User: The target is a cyclase from Chloroflexota.

Target sequence: MPYVLTQFSVKNFSQWKVVFDEFVPIRRHYSSKGARAFCVSNNPESVVVLTEFEDLERAIEMYASKDFKDAIQRAGVIGAPVVTLLKEVDRLSA

Starting minibinder: SSAAEELRALLKRISKMDAPARVEAIREFFDRNISDEAREVFAAYILRLRVKNAEKSGKPVTFNFSYIFYIIENKDRALEAFARVLEAEASQ

The two are predicted to dock like this:
Amino acid sequence: MPYVLTQFSVKNFSQWKVVFDEFVPIRRHYSSKGARAFCVSNNPESVVVLTEFEDLERAIEMYASKDFKDAIQRAGVIGAPVVTLLKEVDRLSA
Amino acid sequence: SSAAEELRALLKRISKMDAPARVEAIREFFDRNISDEAREVFAAYILRLRVKNAEKSGKPVTFNFSYIFYIIENKDRALEAFARVLEAEASQ
């Protein structure tokens, strides 16, 4: 199951969060099964998102889409966000 | 068929040509076609090649949003990125 880790800064957390929530149907269209959002402790403008996709090819298409570009701009994402493709190798309770 | 479908077919047809010929074929296509959807198809293709190259070399697959937006927004920048990805492929 492919996962994508994205790390970025935002101008305003609430502004970003509205767009992140609105993007649910688009993420689903590109085969996402869900997303977990984090911020750096005591720094809500430093955001980390872990997104699960069923299909890596569809995930790549999403990141290359105009819809994604427009959403990132509306969300006030700043700097040069890094996208990392991950493969789950294990999952333990402790 | 749409310009995006035509581009997908073209990319498949030229996949065995040398890098300069592939770049020129895509340049000619975009000289004749203005399509946001085709640019997205091309950008996705470039990113898939980067993934393939990273996997072959055992390297992490990472890229940033400014790179992605760069290749969506401007055909000359996308063609430049394509040439570089093909050069990286050849050096493996």

Expert: All structures and binding outcomes here are computed, not measured.

User: The first step makes p.Leu47Ala and p.Ile68Lys in the binder. Is it stronger or weaker than the starting baseline?

Expert: Far weaker, by prediction. Binder Leu47 and Ile68 originally rest against target Ile60 and Tyr63, respectively. The variant has no reliable pose, but shrinking one hydrophobic contact and charging another plausibly undermines the interface.

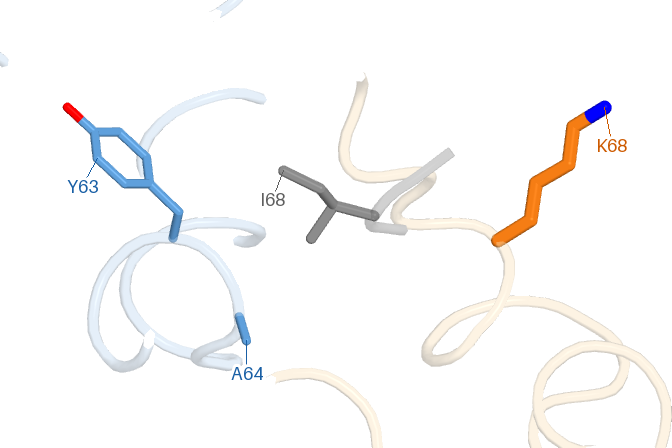
p.Ile68Lys overlaid on the earlier pose near target Tyr63 and Ala64, with the old side chain gray, the new orange and target residues blue. Dashes in these pictures mark polar contacts in a single prediction; only those that persist from model to model count as bonds in the text.

User: With p.Leu47Arg and p.Arg48Lys, is binding worse than the baseline's?

Expert: Yes, it is predicted to be much worse, with no trustworthy placement. In the baseline, both binder residues touch target Ile60, and Arg48 forms a salt bridge with target Glu57. Lysine keeps that charge, so the likelier problem is arginine facing hydrophobic Ile60.

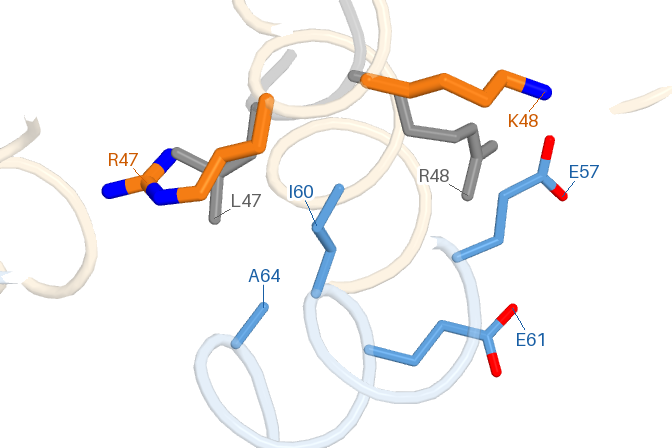
p.Arg48Lys and p.Leu47Arg beside target Glu57, Ile60, Glu61 and Ala64.

User: Take p.Ala43Ile, p.Ala44Asp and p.Asn64Asp. Does binding survive intact?

Expert: No, modelled binding weakens sharply. Binder Ile43 gains contact with target Ala64, but Asp44 only grazes target Glu61, where alanine sat snugly; crowding or charge repulsion may be responsible. Binder position 64 stays peripheral, while Ile68 and Ile72 lose target Tyr63 and Ala64.

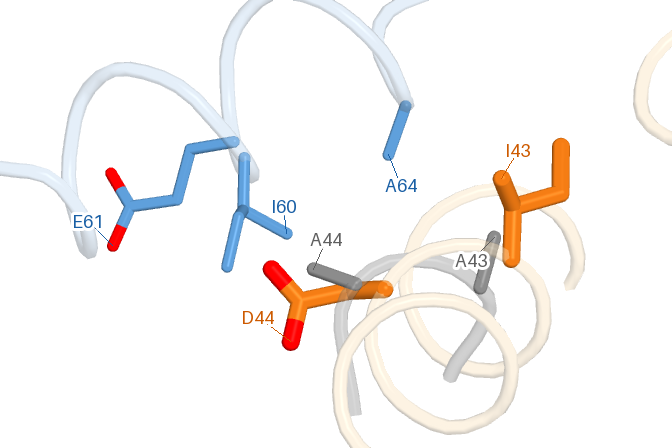
p.Ala44Asp and p.Ala43Ile near target Ile60, Glu61 and Ala64.

User: For p.Glu40Asn, p.Ile72Ala and p.Glu73Lys, characterise the outcome.

Expert: Severely impaired binding is predicted. Binder position 40 loses its hydrogen bond to the target's Lys66 backbone, and Ala72 hardly reaches target Ala64. Binder Lys73 replaces a salt bridge to target Lys69 with a probably repulsive pairing of positive charges.

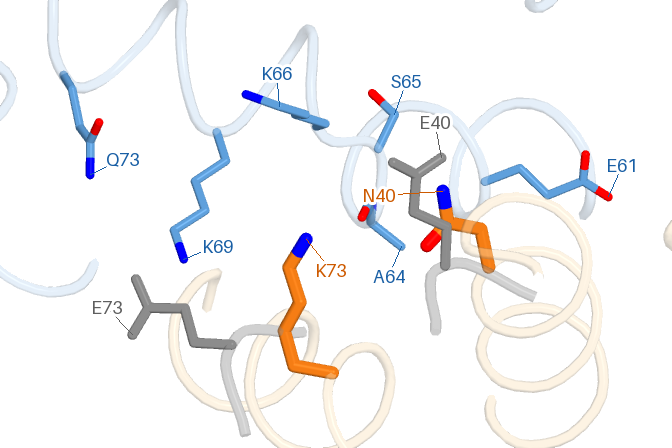
p.Glu40Asn and p.Glu73Lys with target Ala64, Ser65, Lys66 and Lys69.

User: With p.Glu40Asn and p.Ala44Ile, should I expect a boost?

Expert: No, expect a steep decline, with no dependable pose. Asparagine may be too short to copy binder Glu40's contacts with target Ser65 and Lys66, and isoleucine too bulky for Ala44's place against target Glu61.

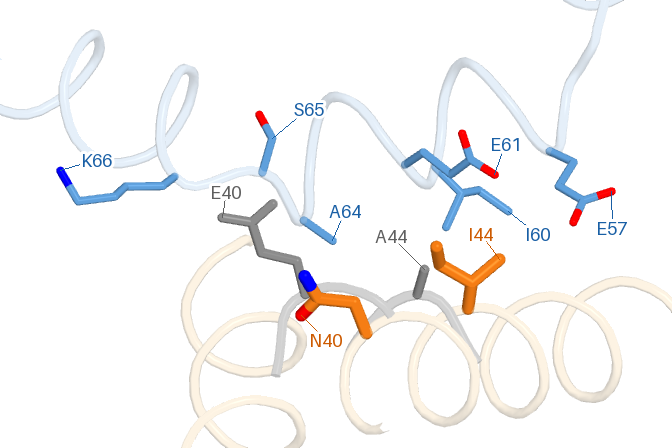
p.Ala44Ile and p.Glu40Asn near target Glu61, Ser65 and Lys66.

User: Say what p.Ala44Arg and p.Glu73Phe do to the interaction.

Expert: They loosen it greatly in the prediction, leaving the pose uncertain. Binder Arg44 could complement target Glu61 in charge but may not fit, and Phe73 cannot keep the salt bridge to target Lys69.

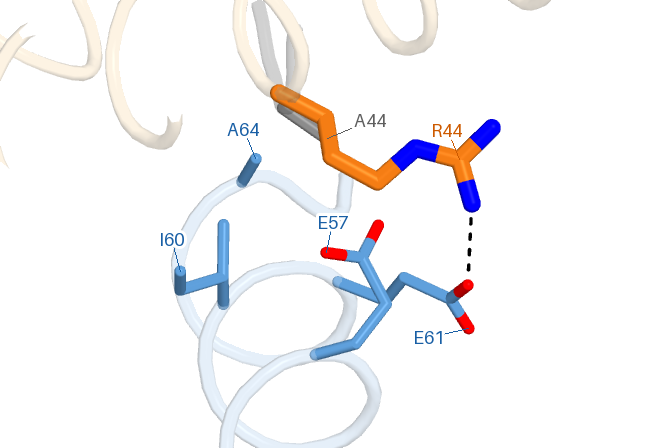
p.Ala44Arg near target Glu57, Ile60, Glu61 and Ala64.

User: Next come p.Ala44Gln and p.Leu47Lys. Stronger or weaker?

Expert: Much weaker, as modelled, again without a credible pose. The binder's small residue against target Glu61 grows, and its hydrophobic partner for target Ile60 becomes charged. Both positions look restrictive, though neither is changed alone.

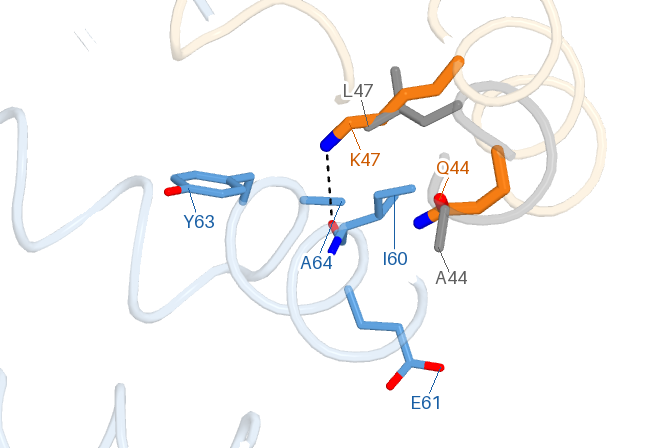
p.Leu47Lys and p.Ala44Gln beside target Ile60, Glu61, Tyr63 and Ala64.

User: After p.Val61Pro and p.Glu73Asp, is this a worse binder?

Expert: No, it is predicted to bind better and becomes the baseline. Binder Pro61 keeps valine's packing and backbone hydrogen bond with target Leu85, and Asp73 keeps the salt bridge to target Lys69. Binder Thr62 gains a hydrogen bond to target Thr84, and Ile68 shifts from target Tyr63 to Ala64. Proline may stiffen the loop leading into the binder's strand.

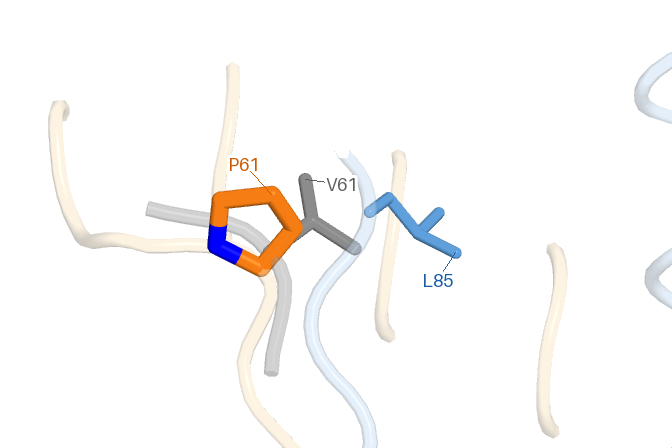
p.Val61Pro against target Leu85.

User: Now p.Ala21Glu, p.Ile34Pro and p.Phe65Met. Does binding hold up?

Expert: Yes, predicted binding improves, and all three carry forward. Binder positions 21 and 34 make no lasting target contact. Met65, in the binder's fourth helix, touches target Tyr63, Pro81 and Val83 as phenylalanine did, retaining the backbone hydrogen bond to Pro81. Flexible methionine suits hydrophobic surfaces, but these unchanged contacts don't explain the gain.

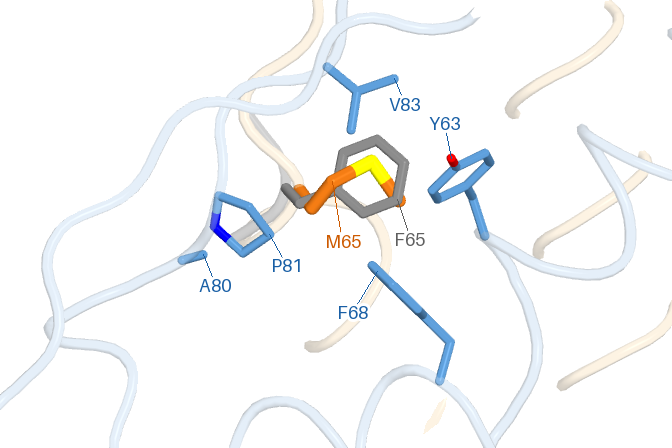
p.Phe65Met among target Tyr63, Phe68, Ala80, Pro81 and Val83.

User: How would you characterise p.Val41Leu with p.Ala88Glu?

Expert: Computed binding is essentially unchanged, so the baseline stays. Neither binder position steadily contacts the target before or after, which probably explains the tolerance.

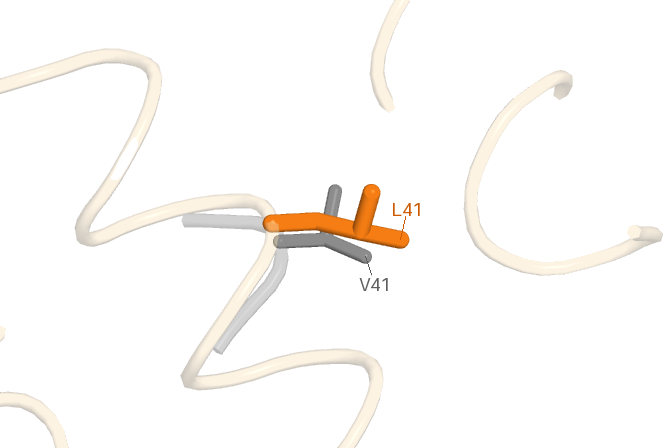
p.Val41Leu, with no target residue close enough to draw.

User: Consider p.Asp36Ala, p.Arg48Ile and p.Ile72Glu. Is a boost likely?

Expert: No, expect little change; the baseline stands. Binder position 36 loses only a glancing contact with target Lys66. Ile48 still touches target Glu57 and Ile60, while the salt bridge to Glu57 passes to binder Lys52. Binder Glu72, replacing isoleucine against target Ser65 and Lys69, takes over Asp73's bridge to Lys69. These exchanges may offset the losses.

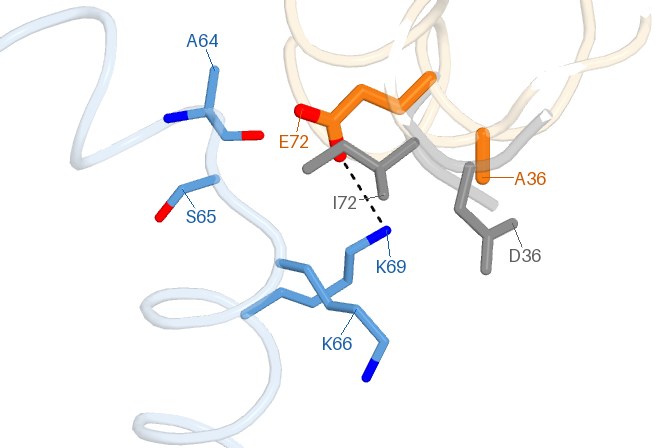
p.Ile72Glu and p.Asp36Ala near target Ala64, Ser65, Lys66 and Lys69.

User: What do p.Glu40Gln, p.Thr62Arg and p.Asn64Pro do to the interaction?

Expert: They loosen it, according to the prediction. Binder Gln40 keeps target Ser65 and Lys66 and hydrogen-bonds to the latter's backbone. On the binder's strand, Arg62 trades threonine's hydrogen bond to target Thr84 for packing on Val82 and Thr84, while Pro64 remains marginal. Binder Phe69 also loses target Ala80 and Pro81.

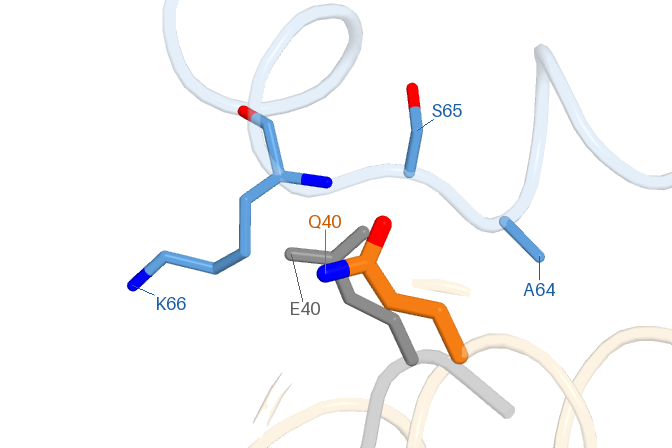
p.Glu40Gln beside target Ala64, Ser65 and Lys66.

User: With p.Ala43Gly, p.Arg48Gln and p.Asp73Tyr, is the variant stronger or weaker?

Expert: Weaker, by prediction. Binder Gln48 and Tyr73 still touch target Glu57 and Lys69, respectively, but both salt bridges vanish, this time without replacements. Binder Gly43 skims target Ala64 as alanine did, and may also destabilise its helix.

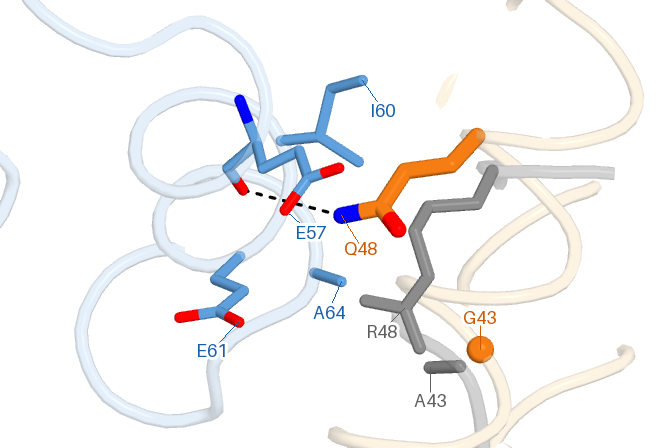
p.Arg48Gln and p.Ala43Gly near target Glu57, Ile60, Glu61 and Ala64.

User: Then p.Arg39Asn and p.Arg84Glu. Is binding worse?

Expert: No, it is predicted to be better, making this the baseline. Neither binder position has a steady target contact in either form. Binder Phe69 gains a backbone hydrogen bond to target Lys69, but the contacts don't reveal how the substitutions help.

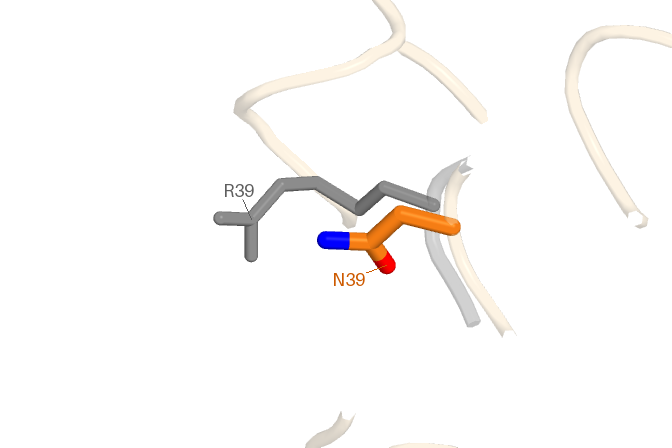
p.Arg39Asn, with no target residue within drawing range.

User: With p.Thr62Arg, p.Asn64Pro and p.Met65Phe, does binding stay intact?

Expert: No, modelled binding weakens. Binder Phe65 loses target Tyr63 but adds Thr6, Phe68 and Ile72. Binder Arg62 again forfeits the hydrogen bond to target Thr84, and Pro64 only brushes target Pro81 and Val82. Both variants containing this pair decline, suggesting that it disturbs the strand.

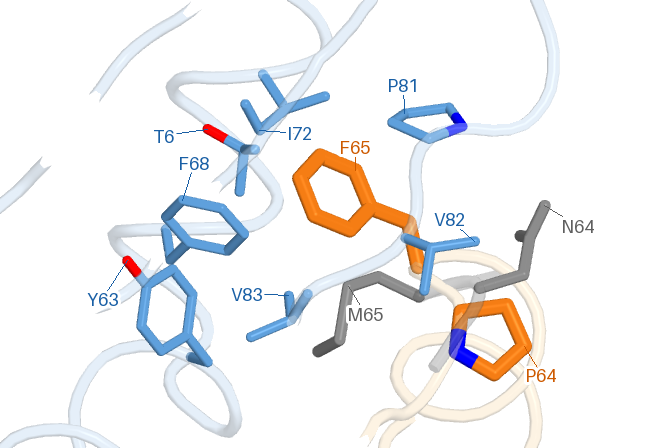
p.Met65Phe and p.Asn64Pro near target Thr6, Phe68, Ile72, Pro81 and Val83.

User: Characterise the outcome of p.Phe63Leu and p.Phe69Met.

Expert: Predicted binding is heavily impaired. Binder Leu63 keeps its backbone bond to target Val83 and gains hydrophobic contacts. However, binder Met69 reaches only target Ile72, whereas phenylalanine also covered Phe68, Lys69, Ala80 and Pro81. Binder Met65 also loses its backbone bond to target Pro81. The missing broad ring at 69 is the likelier cause.

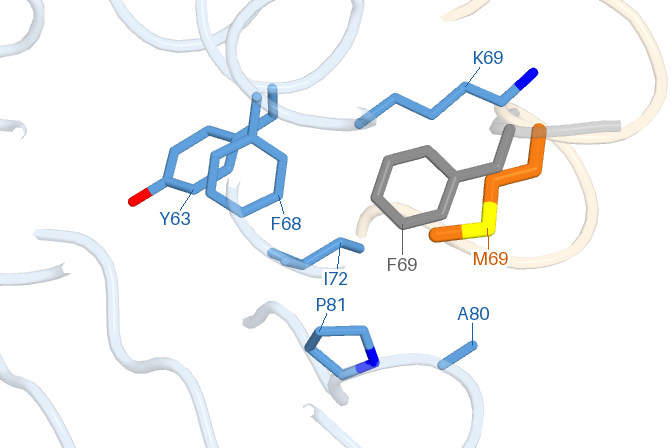
p.Phe69Met among target Tyr63, Phe68, Lys69, Ile72, Ala80 and Pro81.

User: Which design is best overall?

Expert: The one carrying p.Ala21Glu, p.Ile34Pro, p.Arg39Asn, p.Val61Pro, p.Phe65Met, p.Glu73Asp and p.Arg84Glu. It is predicted to bind far better than the start, with a confidently modelled interface.

Final sequence: SSAAEELRALLKRISKMDAPERVEAIREFFDRNPSDEANEVFAAYILRLRVKNAEKSGKPPTFNMSYIFYIIDNKDRALEAFAEVLEAEASQ

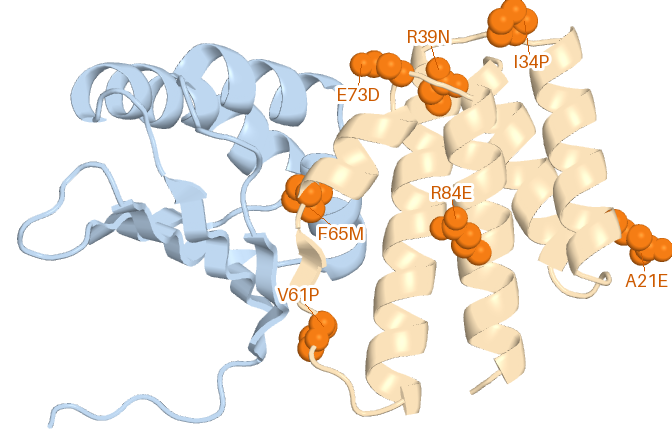
The final complex, with the target pale blue, the binder pale orange and side chains differing from the start as orange spheres.

User: What does this target want from a binder?

Expert: The predictions favor backbone pairing from binder positions 61, 63 and 65 to target Leu85, Val83 and Pro81, with proline at 61 and hydrogen-bonding threonine at 62. They favor hydrophobic binder residues too: Leu47 on target Ile60, Val51 on Leu85, Met65 on Tyr63 and Val83, Ile68 on Ala64, and aromatic Phe69 across the patch around Phe68 and Pro81.

Around these, they favor small Ala44 against target Glu61, Glu40 reaching target Lys66, a positive side chain at 48 or 52 for target Glu57, and an acid at 72 or 73 for target Lys69.

They disfavor bulk at binder position 44, charge at 47 or 68, asparagine at 40, Arg62 with Pro64, and unreplaced salt bridges. Since every step combines substitutions, these preferences for individual positions remain inferences.